The target is a peptidase inhibitor family I36 protein from Bifidobacterium leontopitheci.

Target sequence: MNVKRIKTLTTTLLAVVCISSFTVPSAMATAPPGVSPASVTIAPTRGCTDDNAGCWYGHTAQGDMQFSAGDIYSGTWAARGWYTSGNRWGRVGYVFNGRSYERGPVGAYDVIKPPEGTVTGKMVERR

Starting nanobody, numbered sequentially along the chain: EVQLVESGGGLVQAGGSLRLSCVASGIISSNAILAWYRQPPGNERDWVATIYGSSTYYADSVKGRFTVSRDNAKNTLYLQMNSLEPEDTATYYCWDYNRRIWGQGTLVTVSS

Predicted complex (target, then binder):
């Protein structure tokens, strides 16, 4: 009956809370949890300059994304192509045509190539 | 600055074989992701094969006929092409994903 589907609720956060007032009275309906997605998790950096980091390649060098930490990244990253795992094992999650996929895991210095081609990245896990 | 130079292209009859080389003018990391692409006349570049570490990957259209390999001591990437078909006619390029550099290409023409 109940298949345990993991609900990952990360997150996401709503930001803006502190525009007009100062520190939002966080108590108020000002900040439902999980409203500012990009700032809730660790974030990749732009450009792949470290062969030991994970890299999810984009259309241009400035669009490449580097994942240095051994952790789970969550986000929404357009135009993702091949992912290289660097010095850690890796797994990725993405959306293509409205459907979610997970690929991997792969060991260090390996590649995850989405068979759909260019996808919207949602998750990178590095261990 | 590293440059990539392909060689080994030429005219070959269908069913024949060629081996392409791509020589780098400087050191390429053994962890670099290196690939072959090809551009048929009048078309866009298509991915052919990739090597990263000891792992290799192939487009479905060439799987079983082409083999990518590298010699790190020579800074050279290879593509062994067997059982060539006229549809394999293209300019073949090597690509370094880390540096985002292309070679200048080598033309392969497969005649029937």
């Amino acid at each position: 009956m109940n298949v345990k589907r993991i609900k990952t609720l990360t997150t996401t956060l709503l930001a803006v809370v502190c525009i007009s007032s100062f520190t939002v009275p966080s108590a108020m309906a000002t900040a439902p949890p999980g409203v500012s997605p990009a700032s809730v998790t660790i974030a990749p950096t732009r450009g792949c300059t470290d062969d030991n980091a994970g890299c999810w390649y984009g259309h241009t060098a400035q669009g490449d994304m580097q994942f240095s930490a051994g952790d789970i990244y969550s986000g929404t990253w357009a135009a993702r192509g091949w992912y290289t795992s660097g010095n850690r094992w890796g797994r990725v999650g993405y959306v293509f045509n409205g459907r979610s996929y997970e690929r991997g895991p792969v060991g260090a210095y390996d590649v995850i190539k989405p068979p759909e081609g260019t996808v919207t990245g949602k998750m990178v896990e590095r261990r | 600055e590293v440059q990539l130079v392909e060689s080994g292209g030429g005219l070959v009859q269908a069913g024949g074989s060629l081996r392409l080389s791509c020589v780098a003018s400087g050191i390429i990391s053994s962890n670099a992701i290196l690939a072959w692409y090809r551009q048929p006349p009048g078309n866009e570049r298509d991915w052919v094969a990739t090597i990263y570490g000891s792992s290799t990957y192939y487009a479905d259209s060439v799987k079983g006929r082409f083999t990518v390999s590298r010699d790190n001591a020579k800074n050279t990437l290879y593509l062994q092409m067997n059982s060539l078909e006229p549809e394999d006619t293209a300019t073949y390029y090597c690509w370094d994903y880390n540096r985002r550099i292309w070679g200048q290409g080598t033309l392969v023409t497969v005649s029937s």

Every structure and effect described here came from computational prediction, and none was measured.

## Design 1: positions 52, 55 and 98

The first design changed the nanobody's tyrosine 52 to aspartate, serine 55 to aspartate and asparagine 98 to tyrosine. It underperformed the starting sequence in silico, with no reliable placement on the target. In CDR2, Tyr52 had rested against target Thr84, Tyr109, Asp110 and Val111, and Ser55 had grazed Asp110, so the new negative charges may have been repelled. CDR3 also gave up Asn98, which had hydrogen-bonded to target Asp51.

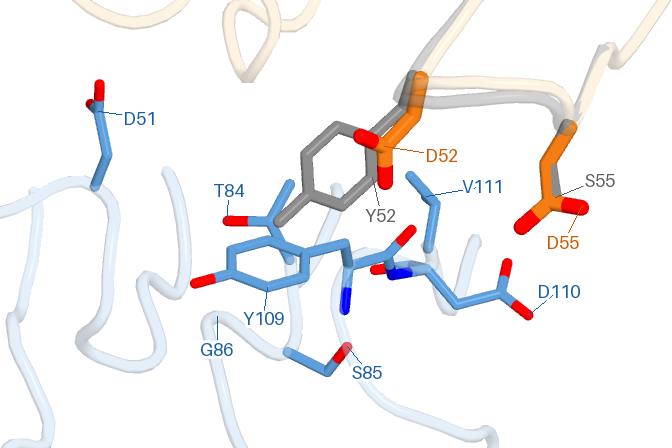
Tyrosine 52 and serine 55 to aspartate, overlaid on the starting pose near target Thr84, Tyr109 and Asp110, with old side chains gray, new ones orange and target residues blue. Only one of the repeated predictions is pictured each time, with dashes for its possible hydrogen bonds; the description keeps to bonds found in a majority of the models.

## Design 2: positions 57 and 97

Tyrosine 57 to glycine was paired with tyrosine 97 to aspartate. The modelled interaction got weaker, and the pose became uncertain. The nanobody's Tyr57 had lain against target Val111 and hydrogen-bonded to its backbone and to Asp110, while Tyr97 had leaned on the target's own Tyr57. Neither replacement could offer a comparable nonpolar surface.

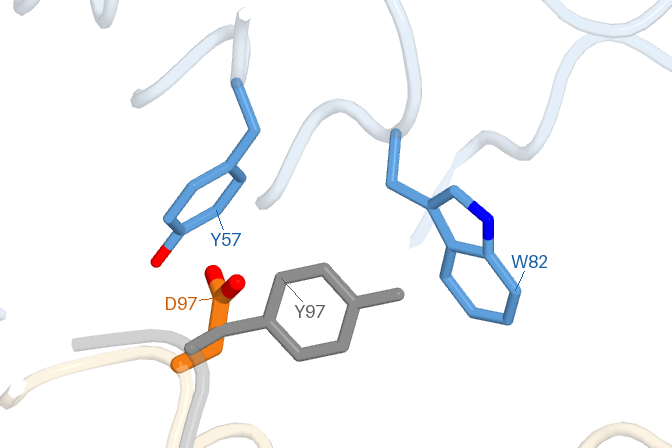
Tyrosine 97 to aspartate, overlaid on the starting pose beside target Tyr57 and Trp82.

## Design 3: positions 52 and 55

Changing tyrosine 52 to tryptophan and serine 55 to leucine also weakened the modelled interaction. No dependable pose emerged. The larger side chains may have crowded the target loop from Tyr109 to Val111, and leucine would have put a greasy group beside charged Asp110. The starting sequence remained the incumbent.

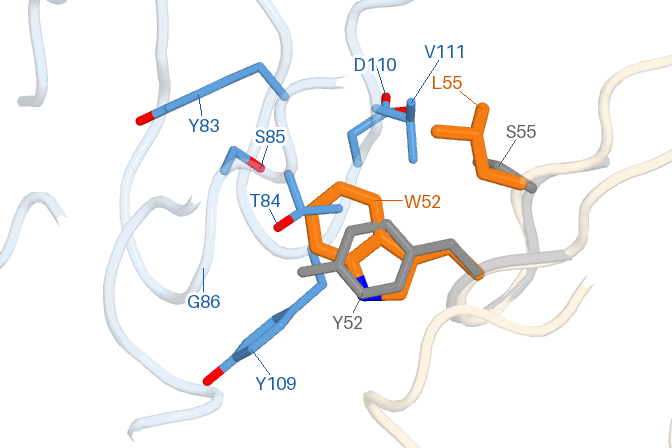
Tyrosine 52 to tryptophan and serine 55 to leucine, overlaid on the starting pose near target Thr84, Tyr109, Asp110 and Val111.

## Design 4: positions 29, 52 and 100

This design combined serine 29 to alanine, tyrosine 52 to glycine and arginine 100 to lysine. It outperformed the start by a wide margin in silico, and all three substitutions entered the new incumbent.

Gly52 only brushed the loop that tyrosine had pressed against, but the nanobody shifted and neighboring Gly53 formed a backbone-to-backbone hydrogen bond with target Tyr109. Ile33 in CDR1 left target Trp82 and reached Asp110 and Val111, while nanobody Tyr57 lost its bond to Asp110. Lys100 kept arginine's salt bridge to target Asp64 without its contacts to Gly58, Thr60 and Ala61. Ala29 made no lasting contact, where serine had grazed target Asp51.

Removing the ring at 52 plausibly let the two backbones meet, although no substitution was tested alone.

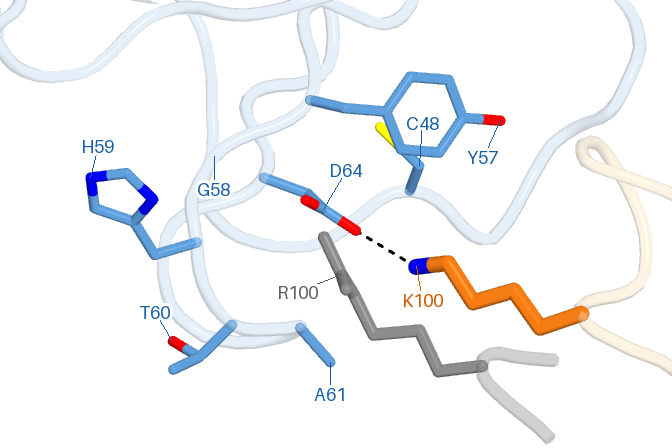
Arginine 100 to lysine, shown with target Gly58, Thr60, Ala61 and Asp64.

## Design 5: positions 52 and 57

With glycine 52 returned to tyrosine and tyrosine 57 changed to valine, the modelled interaction became much weaker. The nanobody had no convincing placement. In the incumbent, its Tyr57 lay against target Trp82, Val111 and Lys113 and hydrogen-bonded to the backbone of the latter two. Valine lacks that reach, and the restored ring at 52 may have obstructed CDR2.

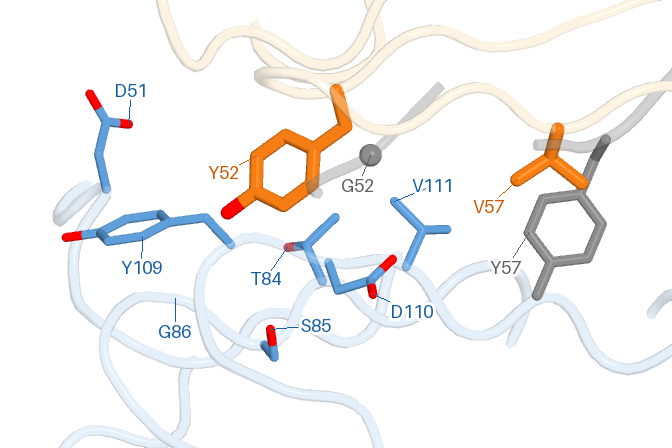
Tyrosine 57 to valine and glycine 52 to tyrosine, shown with target Thr84, Tyr109, Asp110 and Val111.

## Design 6: positions 29 and 33

Alanine 29 to serine, together with isoleucine 33 to leucine, fell far short of the incumbent in silico. Ser29 gained a hydrogen bond to target Asp51. Leu33 kept isoleucine's contacts with target Thr84 and Val111 but traded Asp110 for Tyr57 and Trp82. The pose shifted, and the backbone bonds from nanobody Gly53 and Ser54 to the target loop disappeared. The new contacts apparently could not make up for them.

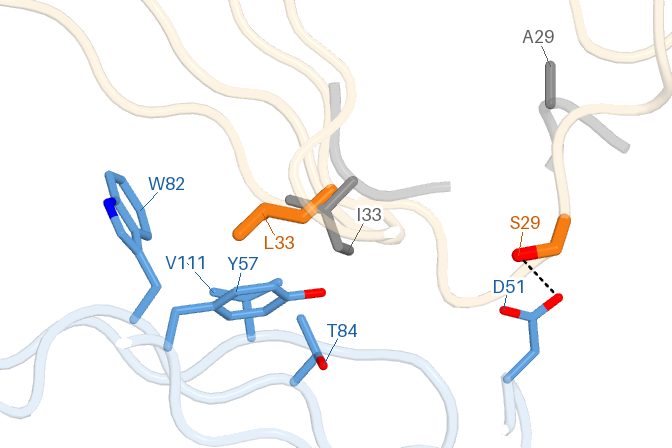
Isoleucine 33 to leucine and alanine 29 to serine near target Asp51, Trp82 and Thr84, with the old binder overlaid on the new pose.

## Design 7: positions 30 and 97

Serine 30 became aspartate and tyrosine 97 became leucine. The modelled interaction got stronger, making this the incumbent. Ser30 had only skimmed target Tyr109, and Asp30 found no stable partner. Leu97 still nestled against target Tyr57, though without the backbone hydrogen bond seen with tyrosine. A smaller hydrophobic side chain may fit more comfortably there, but the contacts did not explain the gain.

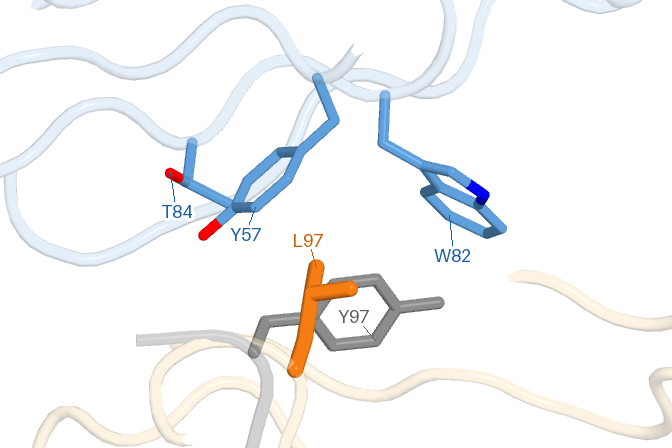
Tyrosine 97 to leucine, shown with target Tyr57, Trp82 and Thr84.

## Design 8: positions 57 and 100

Substituting tyrosine 57 to glutamate and lysine 100 to phenylalanine weakened the modelled interaction sharply and left the pose unresolved. Glutamate put a charge where the ring had covered target Trp82 and the stretch from Val111 to Lys113. Phenylalanine could not form lysine's salt bridge to target Asp64. Either mismatch could have been responsible.

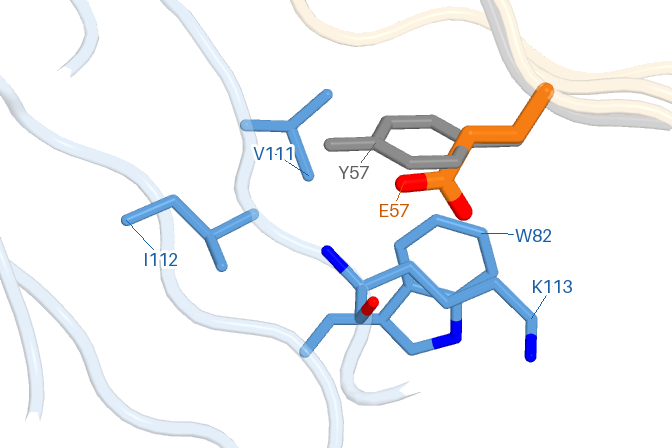
Tyrosine 57 to glutamate, overlaid on the incumbent's pose beside target Trp82, Val111, Ile112 and Lys113.

## Design 9: positions 52 and 100

The design carrying glycine 52 to aspartate and lysine 100 to arginine underperformed badly in silico. Its position on the target was uncertain. Arginine had paired with target Asp64 in the starting design, so suspicion fell more on Asp52, which added bulk and negative charge close to target Asp110.

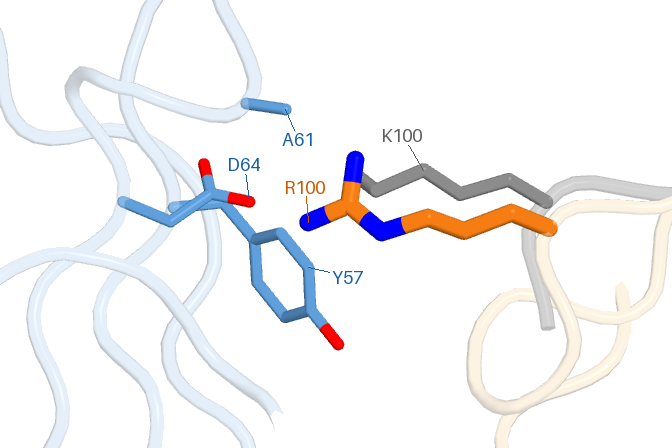
Lysine 100 to arginine, overlaid on the incumbent's pose near target Tyr57, Ala61 and Asp64.

## Design 10: positions 52, 55 and 97

Here glycine 52 to aspartate came with serine 55 to aspartate and leucine 97 to tyrosine. The modelled interaction was far weaker, and no trustworthy pose was found. Ser55 had been hydrogen-bonding to target Asp110 and the backbone of Val111. Aspartate cannot normally stand in for a hydroxyl donor, and the added charges probably repelled Asp110. Tyrosine at 97 had been tolerated against target Tyr57 before, making it a less likely cause.

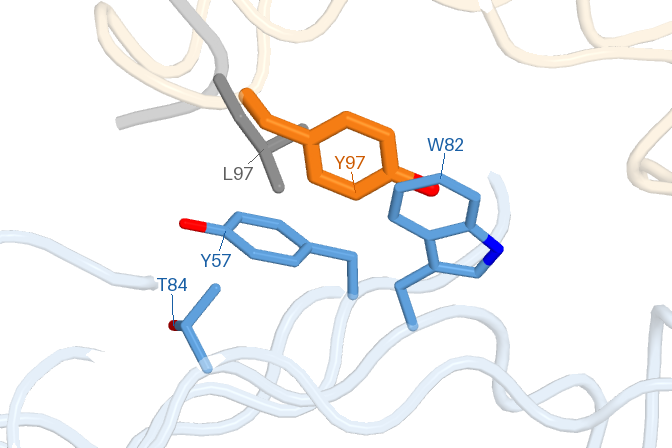
Leucine 97 to tyrosine, shown with target Tyr57, Trp82 and Thr84.

## Design 11: positions 50 and 57

Threonine 50 to aspartate plus tyrosine 57 to methionine produced a large drop in predicted interaction strength. The complex had no well-defined arrangement. Both original CDR2 residues had touched target Trp82. Aspartate is costly to bury against an aromatic ring, and methionine, though hydrophobic, lacks tyrosine's flat face and hydroxyl.

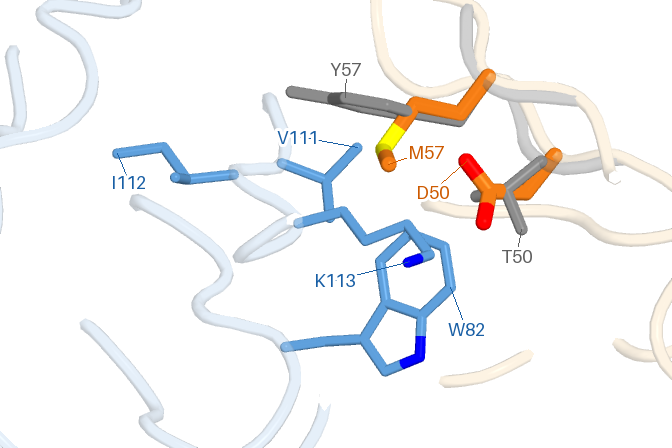
Tyrosine 57 to methionine and threonine 50 to aspartate, overlaid on the incumbent's pose near target Trp82, Val111 and Lys113.

## Design 12: positions 31 and 57

When asparagine 31 became aspartate and tyrosine 57 became isoleucine, the design heavily underperformed in silico. It, too, lacked a credible pose. Asn31 had sat against target Tyr109, where a charge may be unwelcome. Isoleucine probably could not span target Trp82 to Lys113 as the ring had, though this substitution was not tested separately.

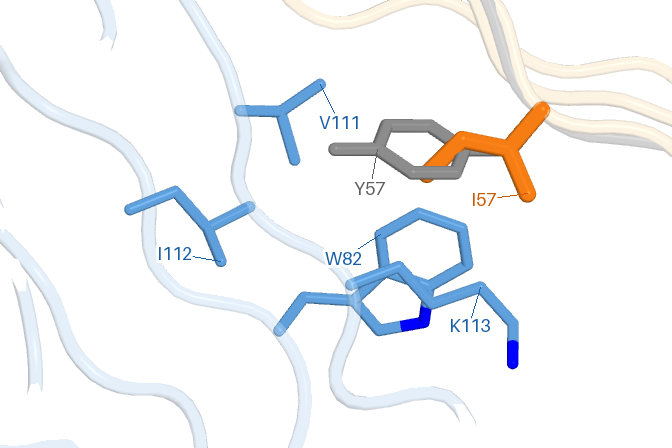
Tyrosine 57 to isoleucine, overlaid on the incumbent's pose beside target Trp82, Val111, Ile112 and Lys113.

## Design 13: positions 31 and 33

Asparagine 31 to serine and isoleucine 33 to valine together strengthened the modelled interaction, and both were carried forward. These smaller CDR1 residues kept their predecessors' partners: target Tyr109 for Ser31, and Thr84, Asp110 and Val111 for Val33. In CDR3, Asn98 gained a hydrogen bond to target Thr84. Trimming CDR1 may have allowed a closer fit, with valine preserving isoleucine's branching next to the backbone.

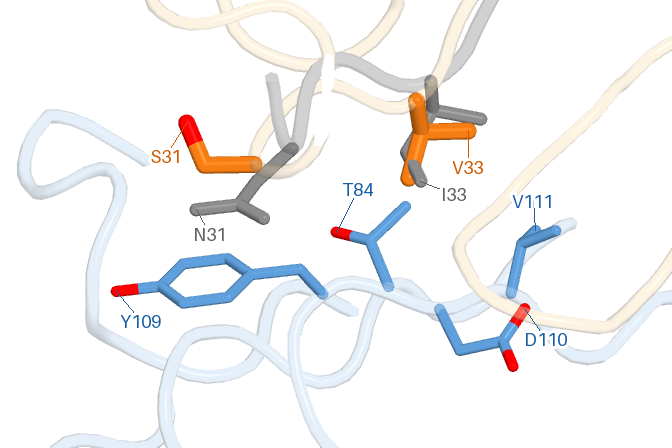
Isoleucine 33 to valine and asparagine 31 to serine, shown with target Thr84, Tyr109, Asp110 and Val111.

## Design 14: positions 29 and 52

Reverting alanine 29 to serine and glycine 52 to tyrosine made the modelled interaction much weaker. Ser29 hydrogen-bonded to target Asp51, and Tyr52 recovered its packing against target Thr84 and Tyr109 through Val111. Each residue made more contact than the one it replaced, but the nanobody adopted a different pose, which suggested that those contacts came at the expense of the overall fit.

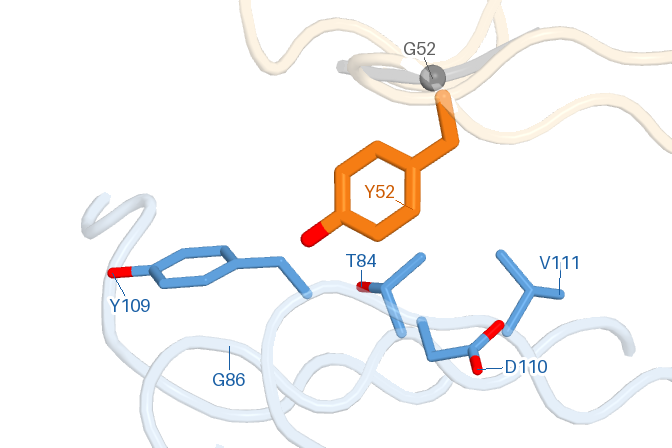
Glycine 52 to tyrosine near target Thr84, Tyr109, Asp110 and Val111, with the old binder overlaid on the new pose.

## Design 15: positions 31, 33 and 52

Serine 31 to asparagine, valine 33 to leucine and glycine 52 to tyrosine left this design well behind the incumbent in silico. Residue 31 moved from target Tyr109 to Asp51, Leu33 exchanged target Thr84 and Asp110 for Trp82, and Tyr52 again lay against the target loop. In the shifted pose, nanobody Tyr57 regained its bond to Asp110, but Gly53 and Ser54 lost their backbone bonds. The added bulk seemed to hold CDR2 away.

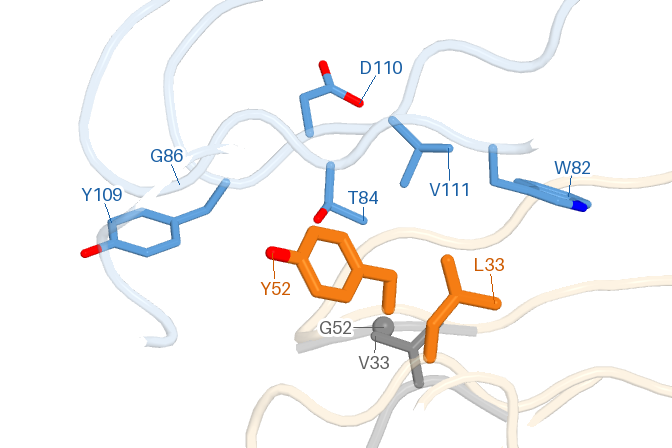
Valine 33 to leucine and glycine 52 to tyrosine near target Trp82, Thr84 and Asp110, with the old binder overlaid on the new pose.

## Design 16: positions 53 and 99

With glycine 53 changed to asparagine and arginine 99 to tyrosine, the modelled interaction got weaker. Asn53 preserved glycine's backbone bonds, touched target Asp110 and added a hydrogen bond to the backbone of Ala108. Tyr99 only grazed target Asp51, where arginine had formed a salt bridge, and nanobody Asn98 lost its bonds to target Tyr57 and Thr84. The CDR3 losses probably outweighed the CDR2 gain.

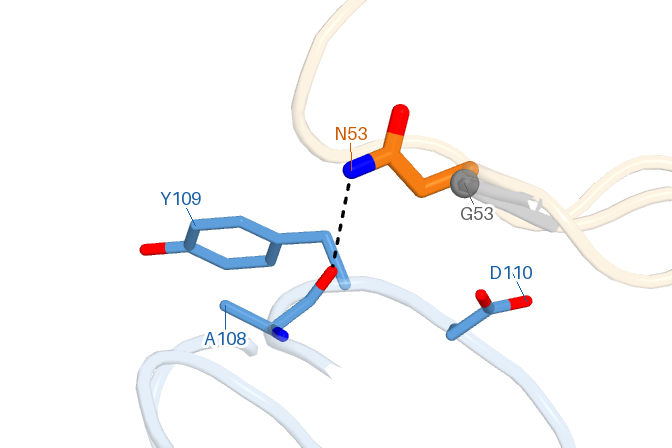
Glycine 53 to asparagine, shown with target Ala108, Tyr109 and Asp110.

## What the predictions favor

Design 13 was the best overall, far outperforming the start in silico with a confidently predicted interface. It carried Ala29, Asp30, Ser31, Val33, Gly52, Leu97 and Lys100.

Its sequence: EVQLVESGGGLVQAGGSLRLSCVASGIIADSAVLAWYRQPPGNERDWVATIGGSSTYYADSVKGRFTVSRDNAKNTLYLQMNSLEPEDTATYYCWDLNRKIWGQGTLVTVSS

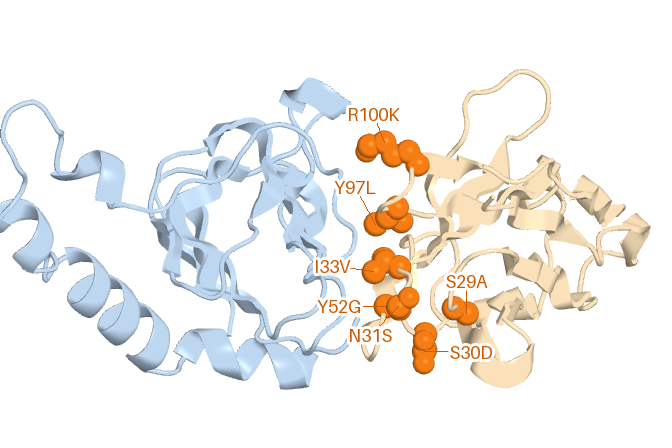
The final complex, with the target pale blue, the binder pale orange and side chains that differ from the start as orange spheres.

The predictions favor a nanobody whose CDR2 lies close along the target loop at Tyr109 to Val111, hydrogen-bonding through the backbone of residues 53 to 55 and the hydroxyl of Ser55. Glycine at 52 appears to make room for this, alongside compact Ser31 and Val33.

Around target Trp82 and Lys113, they favor tyrosine at nanobody position 57, supported by Thr50 and framework Trp47. In CDR3, they favor hydrophobic Leu97 against target Trp82, Asn98 bonding to target Tyr57 and Thr84, and positive charges at 99 and 100 facing target Asp51 and Asp64.

Since substitutions always came in groups, the warnings are inferences. The predictions argue against bulk at 52, leucine at 33, acidic residues near target Asp110 or Trp82, replacing nanobody Tyr57, and giving up either CDR3 salt bridge.